Researcher: The binder covers an exposed strand edge and neighbouring helices on a Replication factor A C-terminal domain-containing protein from Paramecium.

The target sequence is: MGNIIQNEQFKERLQELLQNKKFKRTLKIIYKENQKQLLSVQSCQIIDQLTLQQCLDLKKGIPFVLEHQCKILLDIKEKQRYCYLCTLCNKKVKRDRGNSFCPTCNEQTQYKLGYCLKVKIVDAISEDNQNTHKAIMFEETANNYLGIEANDFSNQSHDSQNEHFISINDQKSHIVHLLKLQYNLQNENFIINKILPLITE

The starting minibinder, 75 residues long, is: MSELVKLERGPMYRIILEIDGEKIPAIVDSSIEINDDDDPNTIIYPLYLLNPKGETKRARLIITKSGKLYVEVLD

How do they meet?

Modeller: The binder's first strand pairs with the target's backbone along Gln42 to Leu50, and its fifth strand pairs with target Leu39 and Val41. Every structure and outcome here is computed, with nothing measured in a lab. Each step makes substitutions in the best design so far and is compared with it.

Researcher: How do Ile15→Asn and Lys23→His affect recognition of the target?

Modeller: Predicted recognition looks essentially the same, so neither is kept. In the first strand, Asn15 still lies against target Cys44 and Ile46 and adds Gln45, suggesting that a polar group is tolerated. Binder position 23 only grazes the target either way.

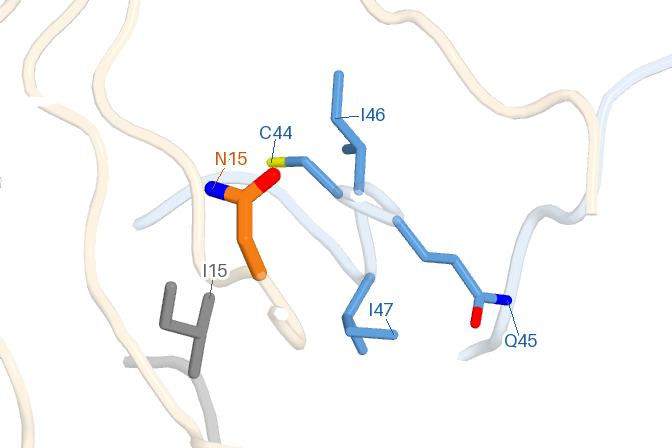
Ile15→Asn beside target Cys44 to Ile47, with the old side chain gray, the new one orange and target residues blue. In every panel, a dashed line is a polar contact in that particular model; the text counts only contacts that most of the models share.

Researcher: Does Ile16→Asn disrupt association?

Modeller: No, predicted association is unaffected, and Ile16 stays. The pose shifts, but asparagine retains the contact with target Ile47 and the backbone hydrogen bond to Gln45, which needs no particular side chain.

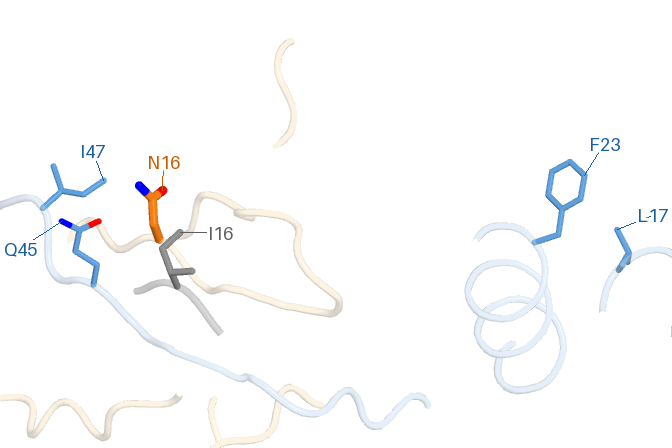
Ile16→Asn with target Leu17, Phe23, Gln45 and Ile47.

Researcher: Do Ile16→Phe and Pro25→Val sacrifice binding strength?

Modeller: No, predicted strength is preserved. The larger Phe16 reaches target Arg13 as well as Ile47, while position 25, in the binder's second strand, remains peripheral. With no net benefit, neither carries forward.

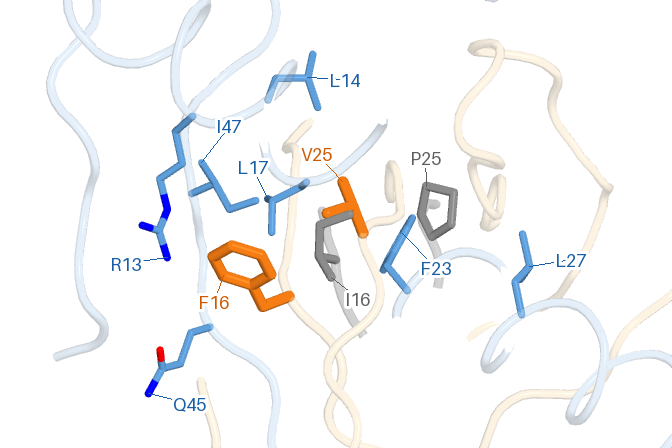
Ile16→Phe and Pro25→Val with target Arg13, Leu14, Phe23 and Ile47.

Researcher: Quick check on Ile15→Tyr and Lys57→Tyr: gain, loss, or wash?

Modeller: A predicted wash, so both are dropped. Tyr15 covers target Cys44 to Ile46, as asparagine does. The pose shifts, and position 57 in the fourth strand trades target Tyr31 for Leu17 and Phe23, perhaps an even exchange.

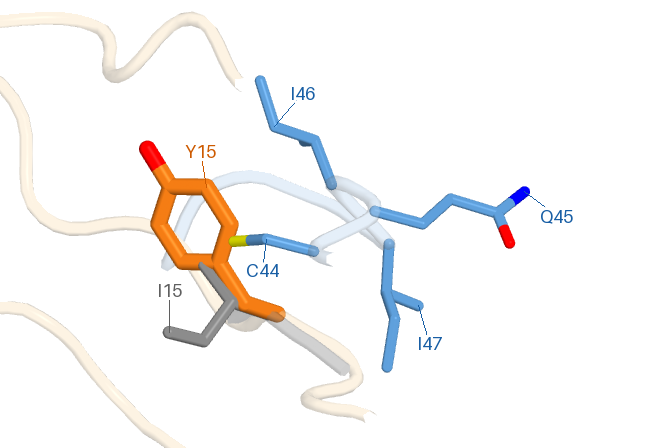
Ile15→Tyr near target Cys44 to Ile47, with the old binder laid onto the new pose.

Researcher: What do Leu50→Ile and Thr56→Met do for recognition?

Modeller: Predicted recognition improves, and both are kept. In a shifted pose, third-strand Ile50 retains the backbone bond to target Tyr31 and nestles against Ile5, Phe10 and Leu14. Fourth-strand Met56 reaches target Met1 and Ile4, where threonine has no steady partner. Binder Ile16 also gains target Phe10, and binder Arg14 gains target Ile4 and Asn7. Burying this largely hydrophobic N-terminal patch probably helps, though neither substitution can take the credit alone.

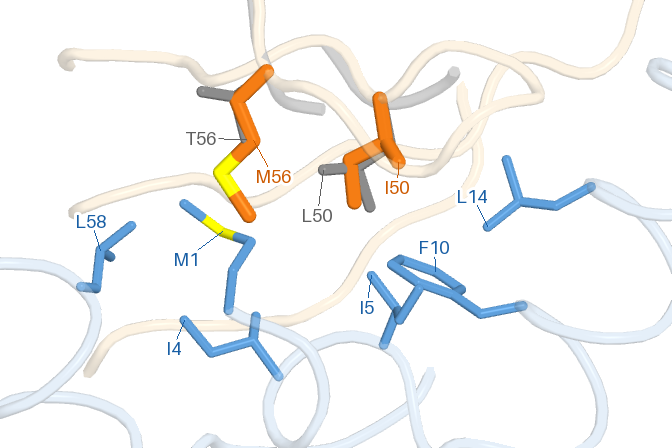
Leu50→Ile and Thr56→Met with target Met1, Ile4, Ile5, Phe10 and Leu14, the old binder laid onto the new pose.

Researcher: Do Gly10→Trp and Met56→Phe disrupt association?

Modeller: Yes, modelled association is disrupted, so neither stays. Gly10, in the first strand, makes a backbone bond to target Glu67 that tryptophan loses, perhaps because its bulk prevents a close approach. Phe56 sits on target Leu58 instead of Met1 and Ile4. Either change could be responsible.

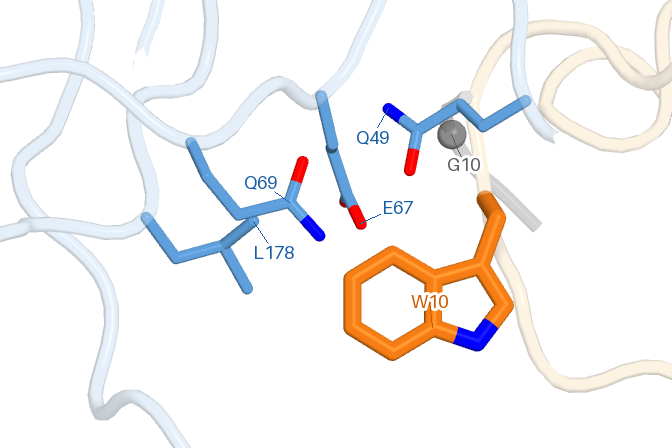
Gly10→Trp with target Gln49, Glu67, Gln69 and Leu178.

Researcher: Do Ile24→Ser and Tyr48→Arg cost binding strength?

Modeller: Yes, predicted strength falls, and both are discarded. Second-strand Ile24 rests on target Ile30 and Tyr31, and third-strand Tyr48 on target Leu58. The pose shifts and neither replacement finds a steady contact. Small, polar serine and charged arginine seem poor matches for these hydrophobic surfaces.

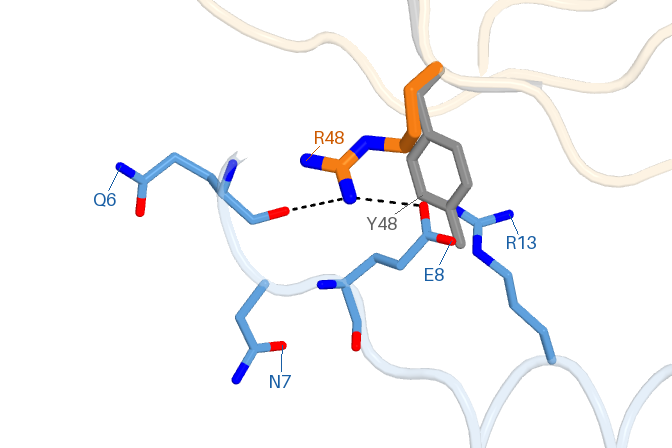
Tyr48→Arg with target Gln6, Asn7, Glu8 and Arg13, the old binder laid onto the new pose.

Researcher: Ile50→Met with Tyr70→Gly: gain, loss, or wash?

Modeller: A predicted loss, so neither is kept. As the pose shifts, flexible Met50 gives up target Ile5, Phe10 and Leu14 and merely brushes Tyr31. In the fifth strand, glycine removes the ring that covers target Leu38 and Ser40. Lost packing at either site could explain it.

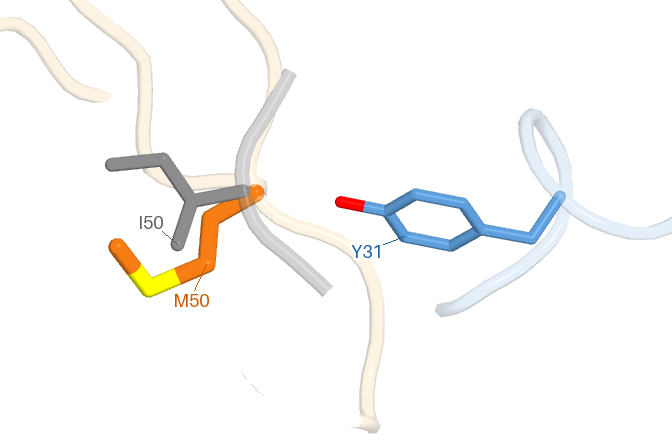
Ile50→Met near target Tyr31, with the old binder laid onto the new pose.

Researcher: How does recognition respond to Gly10→Lys and Met12→Tyr?

Modeller: Predicted recognition suffers badly, and both are rejected. Lys10 loses the backbone bond to target Glu67, as tryptophan does. Nearby, Tyr12 still touches target Leu50, Cys55 and Lys59 but exchanges Phe64 for Leu58 and Leu66. A rigid ring with a hydroxyl may suit that pocket less than pliable methionine, though the two effects cannot be separated.

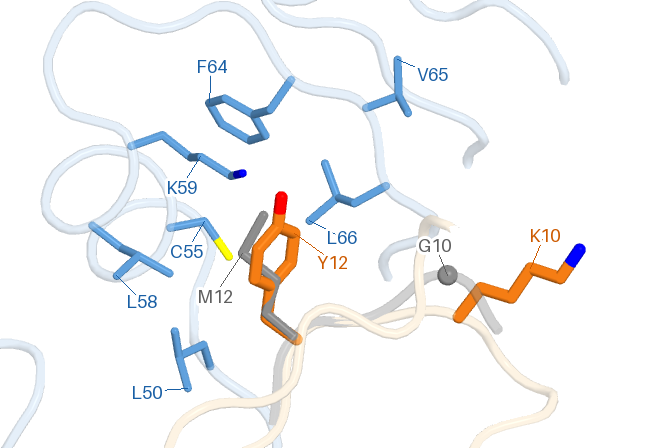
Met12→Tyr and Gly10→Lys with target Leu50, Cys55, Lys59, Phe64 and Leu66.

Researcher: Do Ile16→Gln and Val73→Pro disrupt association?

Modeller: Yes, computed association is disrupted, so neither carries forward. The pose shifts, and Gln16 keeps target Gln45 and Ile47 but loses Phe10. In the fifth strand, Pro73 touches target Leu39 but loses valine's backbone bond to Gln37, plausibly because proline lacks an amide hydrogen and fits strands poorly.

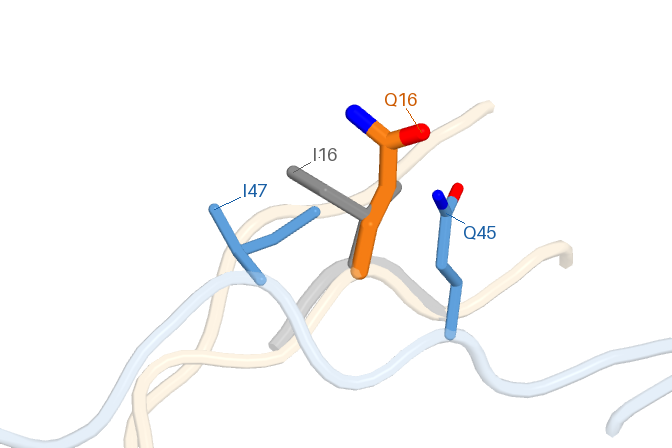
Ile16→Gln with target Gln45 and Ile47, the old binder laid onto the new pose.

Researcher: Does Ile16→Val alone sacrifice binding strength?

Modeller: Yes, predicted strength drops, and Ile16 stays. Valine, one carbon shorter, keeps target Gln45 and Ile47 but misses Phe10. Binder Ile19 and Asp20 also lose target Thr26. Asparagine is tolerated here in the starting design, which lacks this Phe10 contact, so isoleucine may matter only once the contact forms.

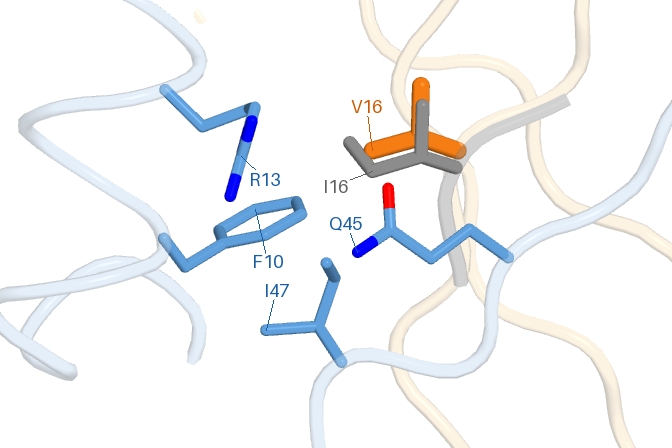
Ile16→Val with target Phe10, Arg13, Gln45 and Ile47.

Researcher: Is Pro11→Lys a gain, a loss, or a wash?

Modeller: A predicted gain, and Lys11 joins the best design so far. It still leans on target Gln49 and adds a hydrogen bond to the backbone of Glu67. That bond may help, as may freeing the first strand from proline's constraint.

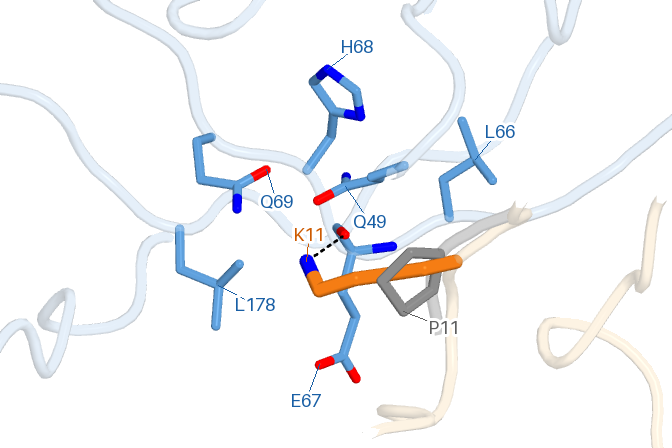
Pro11→Lys with target Gln49 and Leu66 to Gln69.

Researcher: What is the effect of Asp29→Asn and Val73→Ala on recognition?

Modeller: Predicted recognition suffers, so both are dropped. In the second strand, neutral Asn29 cannot keep aspartate's salt bridge to target Lys59. Ala73 loses the backbone bond to target Gln37, possibly because alanine favors strands less than valine does. Both losses may contribute.

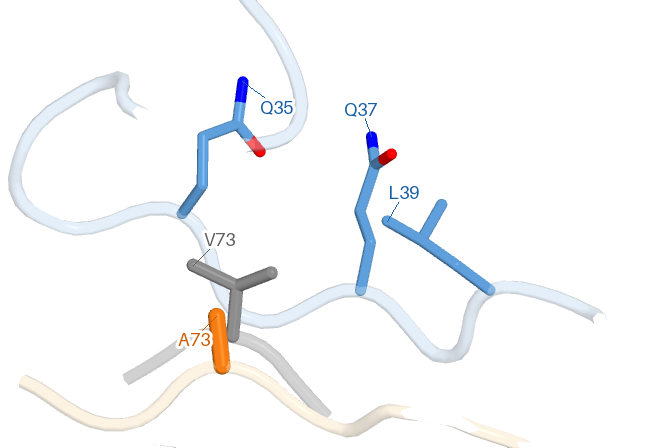
Val73→Ala with target Gln35, Gln37 and Leu39.

Researcher: Do Glu8→Leu and Ile15→Val disrupt association?

Modeller: No, predicted association is promoted, and both are kept. In the binder's helix, Glu8 has no steady partner, whereas Leu8 settles onto target Ile46, joined by binder Leu4. Val15 preserves the contacts with target Cys44 and Ile46. Extra hydrophobic cover is a plausible cause, though the pair is not separated. The gain comes despite binder Lys11 losing its bond to target Glu67.

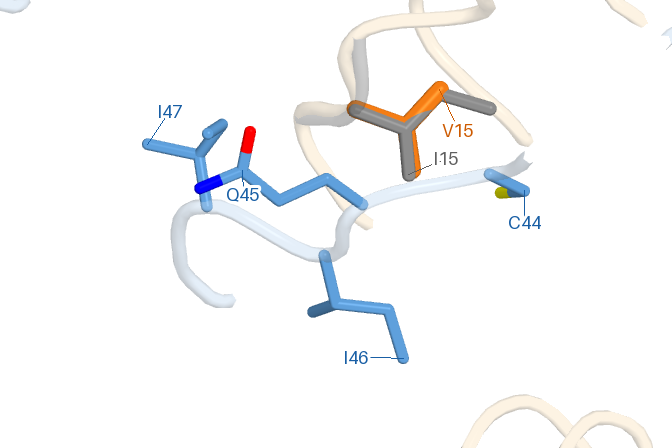
Ile15→Val beside target Cys44 to Ile47.

Researcher: Does Asn51→Tyr sacrifice binding strength?

Modeller: No, expected strength is preserved, and Asn51 stays. In the third strand, tyrosine retains target Tyr31, touches Leu27 and hydrogen-bonds to its backbone. Binder Ile19 and Asp20 meanwhile lose target Thr26, which may cancel the benefit.

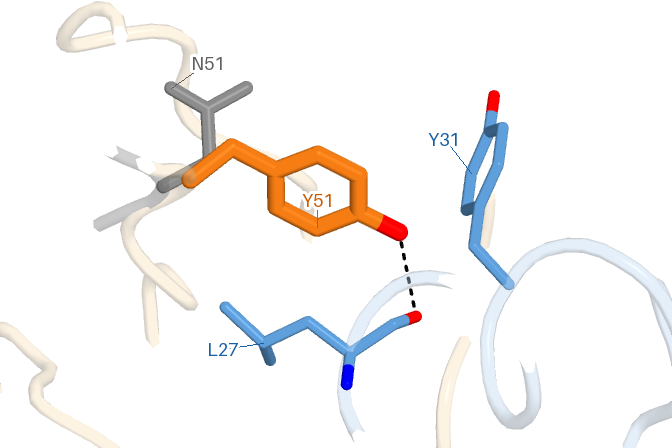
Asn51→Tyr with target Leu27 and Tyr31.

Researcher: Quick check on Leu4→Phe and Leu7→Val: gain, loss, or wash?

Modeller: A predicted wash, so neither is kept. In the binder's helix, Phe4 covers target Cys44 and Ile46 as leucine does, while the shorter Val7 scarcely reaches Ile46. This patch seems to accept some variation in hydrophobic size.

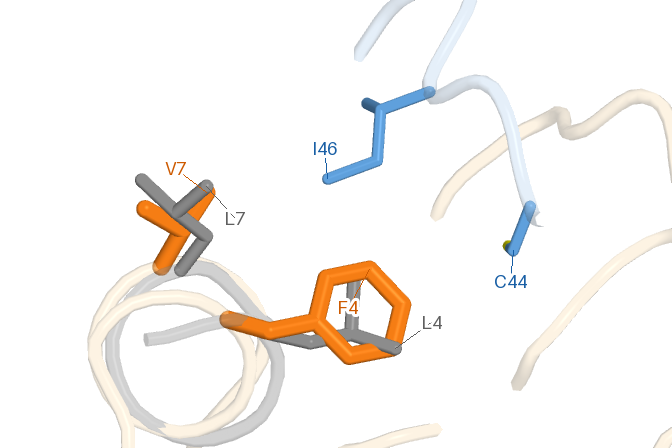
Leu4→Phe and Leu7→Val with target Cys44 and Ile46.

Researcher: How does Glu22→Val affect recognition?

Modeller: Predicted recognition is much the same, and Glu22 stays. In the second strand, valine gives up the salt bridge to target Arg13, keeps Thr26 and swaps Leu27 for Phe23. New hydrophobic contacts may compensate, or the bridge may contribute little.

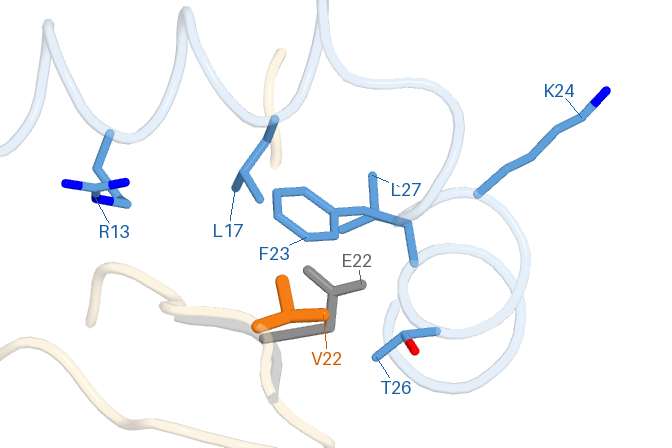
Glu22→Val with target Arg13, Phe23, Thr26 and Leu27.

Researcher: Which design ranks best overall?

Modeller: The one carrying Glu8→Leu, Pro11→Lys, Ile15→Val, Leu50→Ile and Thr56→Met. It ranks far above the start, with a confidently predicted interface.

Its sequence is: MSELVKLLRGKMYRVILEIDGEKIPAIVDSSIEINDDDDPNTIIYPLYLINPKGEMKRARLIITKSGKLYVEVLD

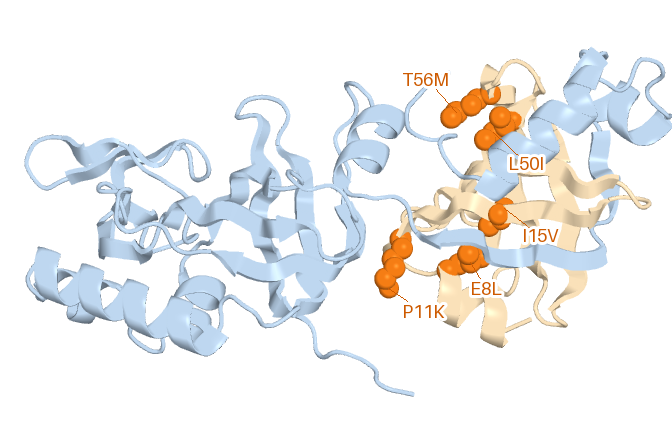
The whole final complex, with the target pale blue, the binder pale orange and side chains that differ from the start as orange spheres.

Researcher: What does this target want from a binder?

Modeller: The predictions favor backbone pairing through the binder's first and fifth strands, surrounded by hydrophobic packing. That means binder Ile16 and Ile50 on target Phe10, binder Met56 on target Ile4, and the helix's leucines over target Ile46. They prefer lysine to proline at binder position 11, while position 15 appears permissive.

On evidence from paired substitutions only, they also favor keeping the binder's tiny Gly10, flexible Met12, hydrophobic Ile24, aromatic Tyr48 and Tyr70, strand-forming Val73, and acidic Asp29 opposite target Lys59. They argue against bulk at binder position 10, shortening Ile16 once it reaches target Phe10, and substitutions that break backbone pairing.